# Shaping a minibinder for 5-formyltetrahydrofolate cyclo-ligase

Target, the enzyme from Eubacteriales: MDRKKEIRRQLLGLRERLGRQEWLERTEAVFQNTVSHPWFQEAEHIYCYVDFRGEAGTAAIMERAWELGKSVAVPRTRGEEMGFFYIRSLEETAPGNFGVREPDPERCETADGREGLMILPGSAFDLKGYRIGYGKGYYDRYMEAHPGLRTMALAFDFQVLEEIPHEPHDRRARVIVTDRRVITTAKKEMQDR

Starting minibinder, 63 residues: VDFDEDSFALFELIEEFAEKGNYREAYEVVERLAEIVKNSGANPEYYRQLKEFAGWLKARIKQ

Co-folded model of the target and the binder:
Amino acid sequence: MDRKKEIRRQLLGLRERLGRQEWLERTEAVFQNTVSHPWFQEAEHIYCYVDFRGEAGTAAIMERAWELGKSVAVPRTRGEEMGFFYIRSLEETAPGNFGVREPDPERCETADGREGLMILPGSAFDLKGYRIGYGKGYYDRYMEAHPGLRTMALAFDFQVLEEIPHEPHDRRARVIVTDRRVITTAKKEMQDR
Amino acid sequence: VDFDEDSFALFELIEEFAEKGNYREAYEVVERLAEIVKNSGANPEYYRQLKEFAGWLKARIKQ
């Protein structure tokens, strides 16, 4: 428990200290590695976070998805629930819960989560695909409820550690894209087929 | 002052106040965090995001 919080504190601090130029350069590299990946190219539905607090930027990824005729859904949280809603442009978002820009549920259609590519954030990752999120468990619960989604995490490479602590209920990202590399994680145990 | 510790602790406090509906308190802490981020000079987009969030909170103080 305390180890996850300490790792989160350290890595969020490093990320938040990135200067504008370095953030732009690293975000561009993440963008290129994302849109060139077969899972992005194949997906008709993109479930993508809206960057906040120094996260790898996602605006260009969403714009590329729309240029290619893909749908894009972004998250909204209320209490312990997270849902995804289709947007046709970033102008359909507004400041929301915890300062993250969110879609208006009265104007945007709910995405059903049956299939597509989920592009997800986190504060830290390891080479096996475990994540330390922001302490609320939204993505773990969403992935558990929507096993048809492929999962791709975006991070700056310094957020990827050799090993991080995890709990039995923690879900793994199958692909981690950084500004330096693309990591494909191993499949889970065969008995879970 | 350790930027990492101040920023992390202040954000946790913002989350706690906002979850309890203490929007005035959350607003005051967000403004403090925004000033720290502005003075760091490192991430002007995060500063802008915090000011947007401050506006969101302020609108809810009288609700």
């Amino acid at each position: 428990m305390d180890r996850k919080k300490e790792i989160r504190r350290q890595l969020l601090g490093l990320r938040e200290r990135l200067g504008r130029q370095e953030w732009l350069e690293r975000t561009e590299a993440v963008f290129q590695n994302t849109v060139s990946h077969p899972w992005f190219q194949e997906a008709e539905h993109i479930y993508c976070y809206v960057d906040f607090r120094g996260e790898a930027g996602t605006a260009a990824i969403m714009e590329r998805a729309w240029e290619l005729g893909k749908s894009v859904a972004v998250p909204r949280t209320r209490g312990e629930e997270m849902g995804f809603f289709y947007i046709r442009s970033l102008e359909e978002t507004a400041p929301g819960n915890f300062g993250v820009r969110e879609p208006d549920p009265e104007r945007c259609e709910t995405a059903d989560g049956r299939e597509g590519l989920m592009i997800l954030p986190g504060s830290a990752f390891d080479l096996k695909g475990y994540r330390i999120g922001y302490g609320k468990g939204y993505y773990d619960r969403y992935m558990e409820a929507h096993p048809g989604l492929r999962t791709m995490a975006l991070a700056f490479d310094f957020q990827v550690l050799e090993e991080i602590p995890h709990e039995p209920h923690d879900r793994r990202a199958r692909v981690i894209v950084t500004d330096r590399r693309v990591i494909t994680t191993a499949k889970k145990e065969m008995q879970d087929r | 002052v350790d930027f990492d510790e101040d920023s992390f602790a202040l954000f946790e406090l913002i989350e706690e106040f906002a979850e309890k509906g203490n929007y005035r308190e959350a607003y005051e802490v967000v403004e403090r965090l925004a000033e720290i981020v502005k003075n760091s000079g490192a991430n002007p987009e995060y500063y802008r995001q915090l000011k947007e969030f401050a506006g969101w909170l302020k609108a809810r103080i009288k609700q």

The site includes a charged helical stretch of the target (K5, R9, E16, R17, R20), a loop carrying target F52 and R53, and the segment from target P95 to R101. The binder meets it with helix 1, helix 3 and the loop preceding helix 3. Below, residues belong to the binder unless marked as the target's.

All structures and binding effects here are computed by a prediction model, not measured in a laboratory.

## Charged positions and the target's aromatic loops

Q: What happens with E19Q in helix 1 and N43S in the loop?

A: Predicted binding is reduced. E19 lies against target F98 and forms a salt bridge with target K136, whereas neutral Q19 offers only a hydrogen bond to that lysine. S43 replaces glancing contacts with a backbone hydrogen bond to target L18, while E5 loses its bridge to target R9. Weaker charge pairing may be the cost.

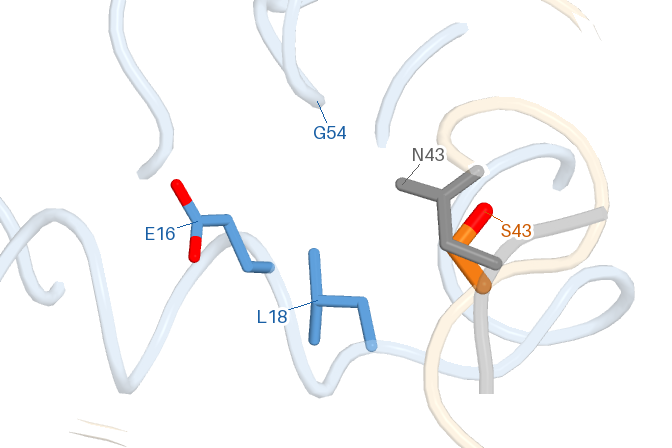
N43S near target E16, L18 and G54, with the old side chain gray, the new one orange and target residues blue. Only one of the repeated predictions is pictured each time, with dashes for its possible hydrogen bonds; some don't hold up in repeat predictions, and the text doesn't count them.

Q: How do E15D in helix 1 and E52M in helix 3 fare?

A: They are expected to hurt. The shorter D15 still touches target F98 and adds a salt bridge to target K136. M52 stays against target P95 but cannot keep glutamate's bridge to target R101, a loss that may outweigh the gain.

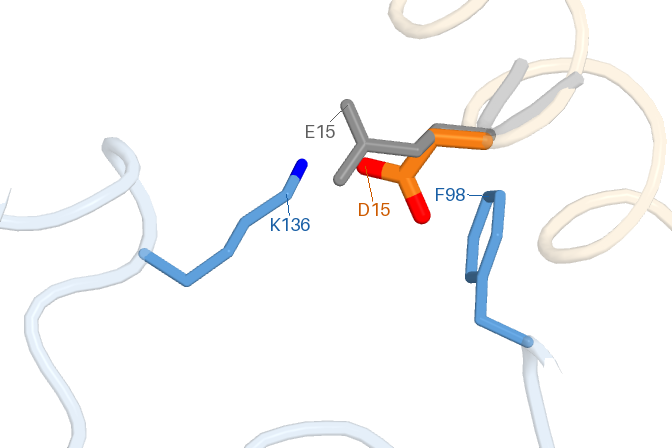
E15D beside target F98 and K136.

Q: What follows from F11E and E19R, both in helix 1?

A: Predicted binding is sharply reduced, and the binder cannot be placed reliably. The old contacts suggest why: E11 removes a ring that rests against target F52 and R53, and R19 puts a positive charge where an acid pairs with target K136.

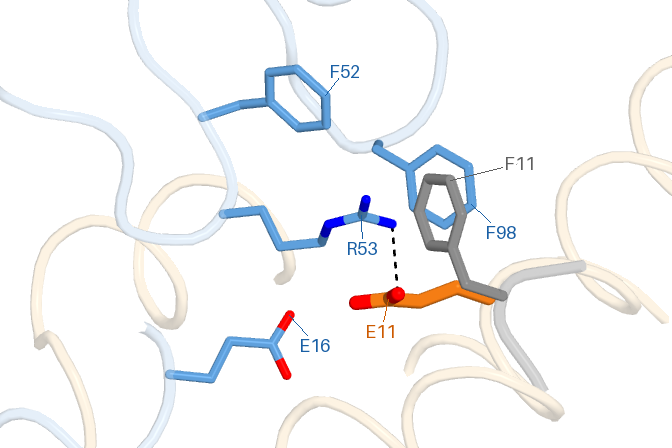
F11E with target E16, F52, R53 and F98.

Q: What about P44Q and E52Y in helix 3?

A: This candidate is predicted to bind more weakly. Q44 gives up proline's contact with target R20. Y52 still meets target P95 but forfeits the salt bridge to target R101. Either loss could be responsible.

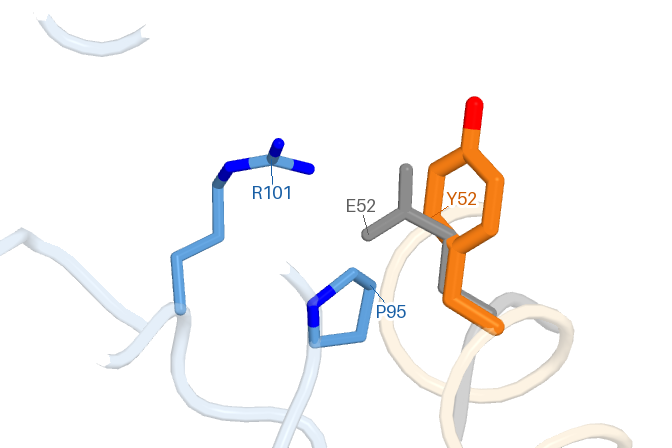
E52Y beside target P95 and R101.

Q: How does helix 1 respond to F3L and F11V?

A: The pair is expected to hurt greatly. F3 rests against target E16 and R17, and F11 against target F52 and R53, but neither replacement holds a steady contact. S7 also loses its hydrogen bond to target E16. Hydrophobicity without the rings' reach seems insufficient.

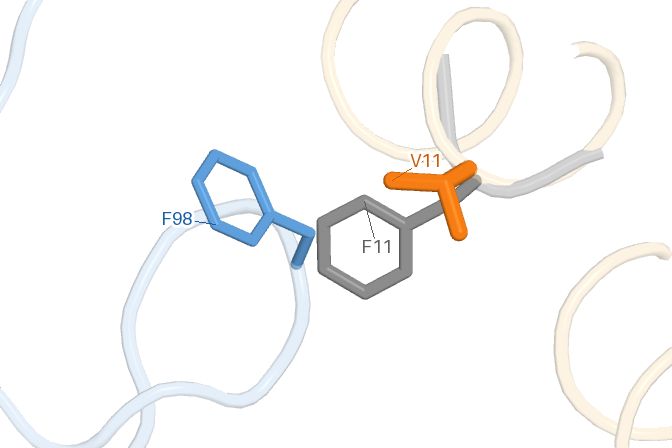
F11V near target F98, with the old binder superimposed on the new pose.

Q: What do G41N in the loop and F53W in helix 3 do?

A: They are predicted to boost binding, and this candidate replaces the starting design as the current lead. W53 keeps phenylalanine's contacts with target F98 and G99, reaches target F52 and N97, and hydrogen-bonds to the latter's backbone. Tryptophan's larger ring system and NH donor plausibly suit this spot. N41 only brushes the target, where glycine has no steady contact, but its contribution cannot be separated.

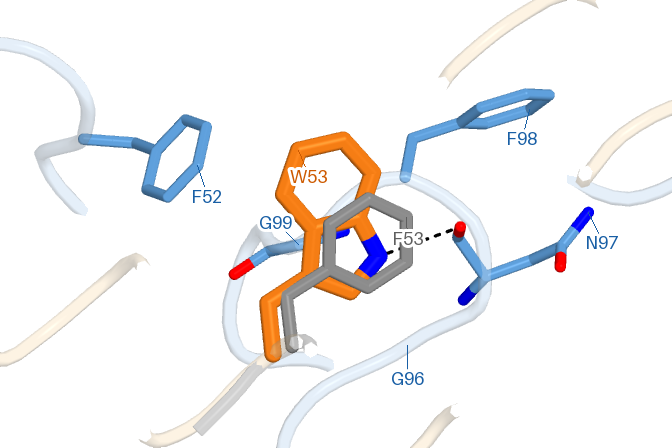
F53W among target F52, N97, F98 and G99.

## The helix 1 face and the contact with target R101

Q: What is the effect of D4W with F11D?

A: Predicted binding is reduced relative to the current lead. W4 lies against target E16 and R17 but loses aspartate's salt bridge to the arginine. D11 gains a bridge to target R53 while abandoning target F52. The bridges from E12 and E19 also disappear, so the new charge pair apparently cannot cover the losses.

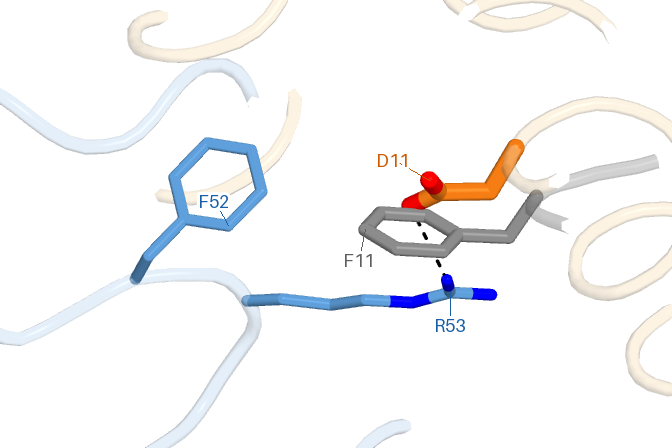
F11D beside target F52 and R53.

Q: How does F11T with E52Q compare?

A: It is predicted to bind more weakly. Small T11 touches target R53 but no longer target F52, and Q52 trades the salt bridge with target R101 for a hydrogen bond. Both may be weaker versions of the original interactions.

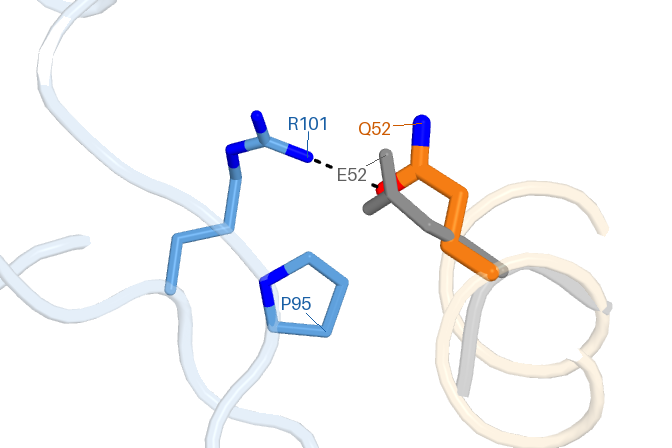
E52Q beside target P95 and R101.

Q: And F8L with E52Q?

A: These mutations are predicted to diminish binding. F8 spans target K5, R8 and R9, whose long, positive side chains can suit an aromatic ring; L8 reaches only target R9. E12 loses its bridge to target K5, and Q52 again makes just a hydrogen bond to target R101.

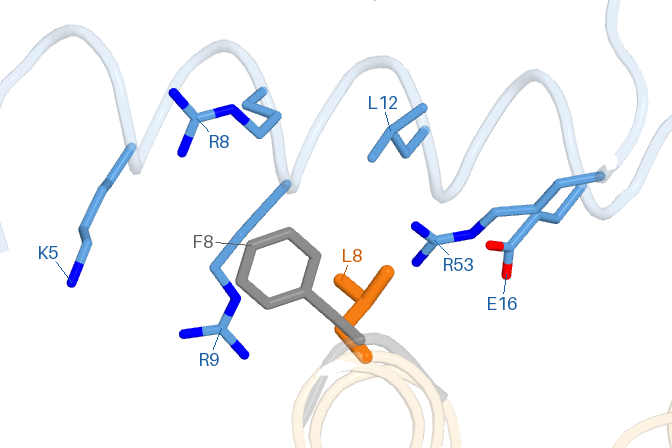
F8L with target K5, R8, R9 and L12.

Q: What if F8L comes with E12F?

A: Predicted binding is greatly reduced. L8 again retains only target R9, and F12 surrenders the bridge to target K5 without finding a steady partner. That bridge also vanishes in the previous candidate, so the contacts do not fully explain the larger drop.

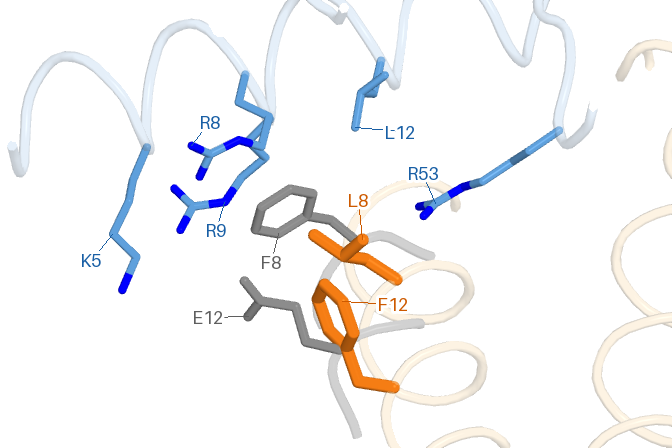
F8L and E12F with target K5, R8, R9, L12 and R53.

## Around the edges of the interface

Q: What comes of A18V in helix 1 and E45F in helix 3?

A: The candidate is predicted to bind more tightly and becomes the current lead, retaining N41 and W53. A18 makes a backbone hydrogen bond to target N97, whereas bulkier V18 nestles against target N97 and F98. E45 has no steady partner, but F45 settles against target R20, W23 and L24. Burying more nonpolar surface probably helps, though neither mutation is tested alone.

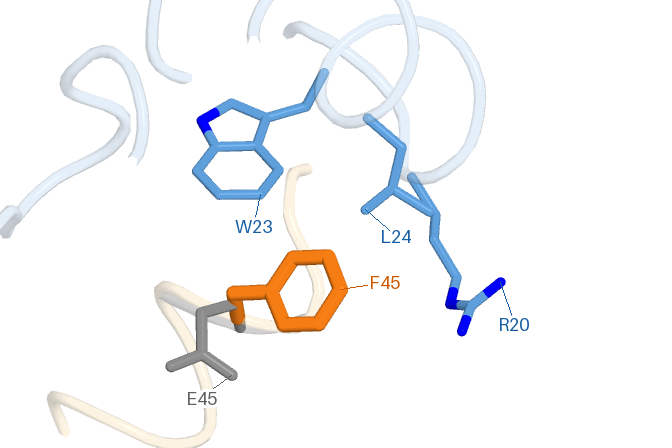
E45F beside target R20, W23 and L24.

Q: How do E5T in helix 1 and A59K in helix 3 fare?

A: Predicted binding is essentially unchanged, and neither is kept. T5 turns a fleeting touch of target R9 into a hydrogen bond without evident benefit. Position 59 makes no lasting contact as either residue.

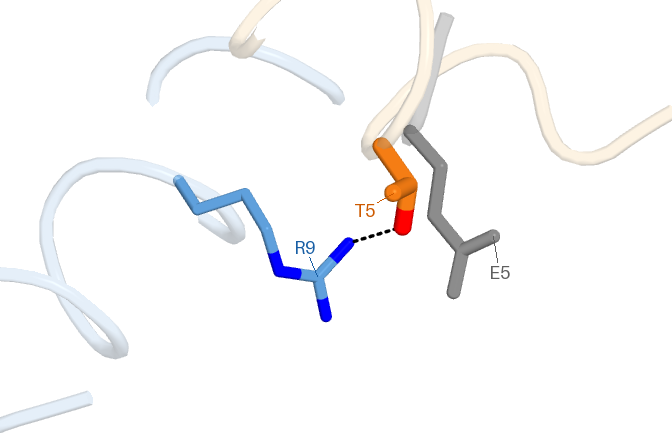
E5T beside target R9.

Q: What about A42G in the loop and R60K in helix 3?

A: Predicted binding stays about the same, so the current lead stands. Both alanine and glycine merely graze the target around its E16 and L18, and neither basic residue at position 60 engages it steadily. These side chains probably contribute little.

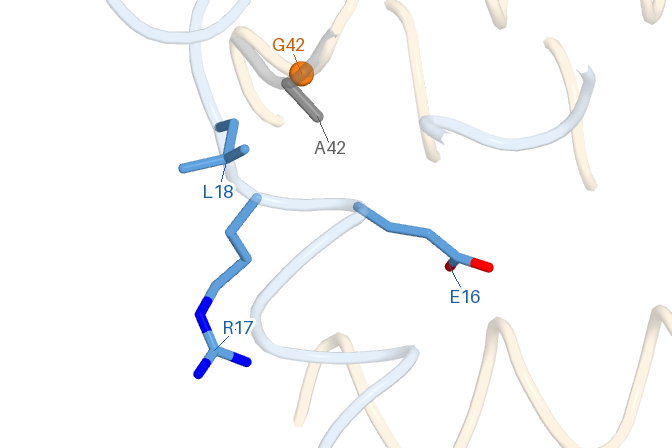
A42G near target E16, R17 and L18.

## Contacts around target R53

Q: What happens with F8D in helix 1 and E52D in helix 3?

A: They are expected to hurt. D8 forms salt bridges with target R9 and R53 but loses the ring's contact with target K5 and R8. D52 preserves the bridge to target R101. This suggests that broad packing at position 8 matters more than charge pairing, although shortening E52 may also cost something.

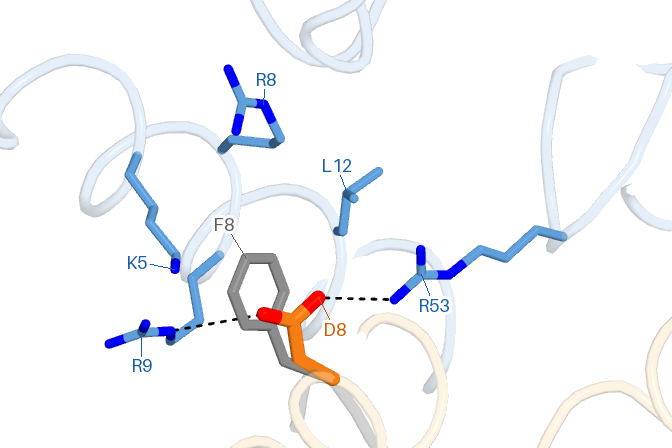
F8D with target K5, R8, R9, L12 and R53.

Q: How does helix 3 respond to Y46W and Q49L?

A: The candidate is predicted to bind far more weakly, with no dependable docked arrangement. In the current lead, Y46 sits against target E16 and R53, while Q49 touches target F52 and hydrogen-bonds to the backbone of target D51 and R53. Leucine's side chain cannot make those bonds, and tryptophan may be too bulky here.

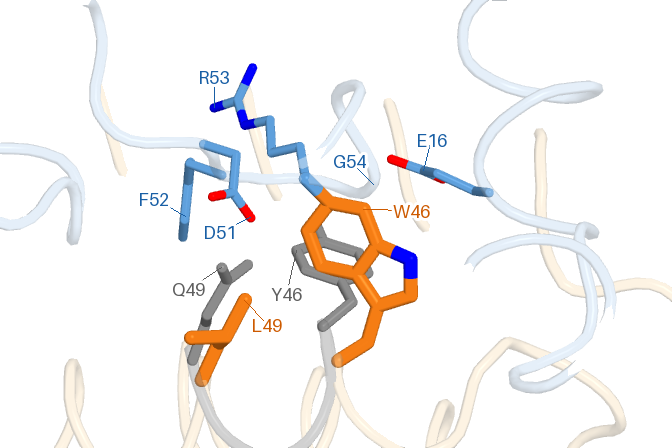
Y46W and Q49L with target E16, D51, F52, R53 and G54.

## The whole interface

The best design overall carries A18V, G41N, E45F and F53W, and is predicted to bind more tightly than the start.

Final sequence: VDFDEDSFALFELIEEFVEKGNYREAYEVVERLAEIVKNSNANPFYYRQLKEWAGWLKARIKQ

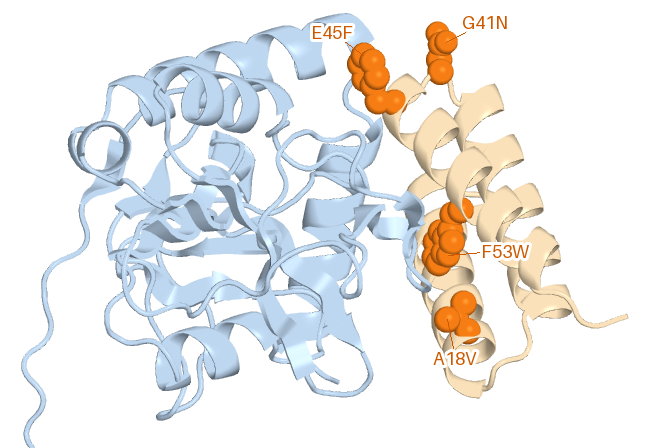
The final complex, with the target pale blue, the binder pale orange and the mutated side chains as orange spheres.

Because mutations come in pairs, individual preferences are inferences. The predictions favor a broadly aromatic binding face: F8 against the target's basic helix, F11 against target F52 and R53, F45 against target R20, W23 and L24, and W53 beside target F52 and N97 through G99. Compact, nonpolar V18 fits beside target F98, while F3, Y46 and W56 supply further ring contacts.

They also favor keeping Q49's amide for the target backbone, and acids at positions 12, 19 and 52 facing target K5, K136 and R101, respectively. They argue against neutralizing or reversing those charges, replacing Y46 and Q49 with more hydrophobic residues, or exchanging F8 or F11 for smaller side chains, even ones that add a salt bridge.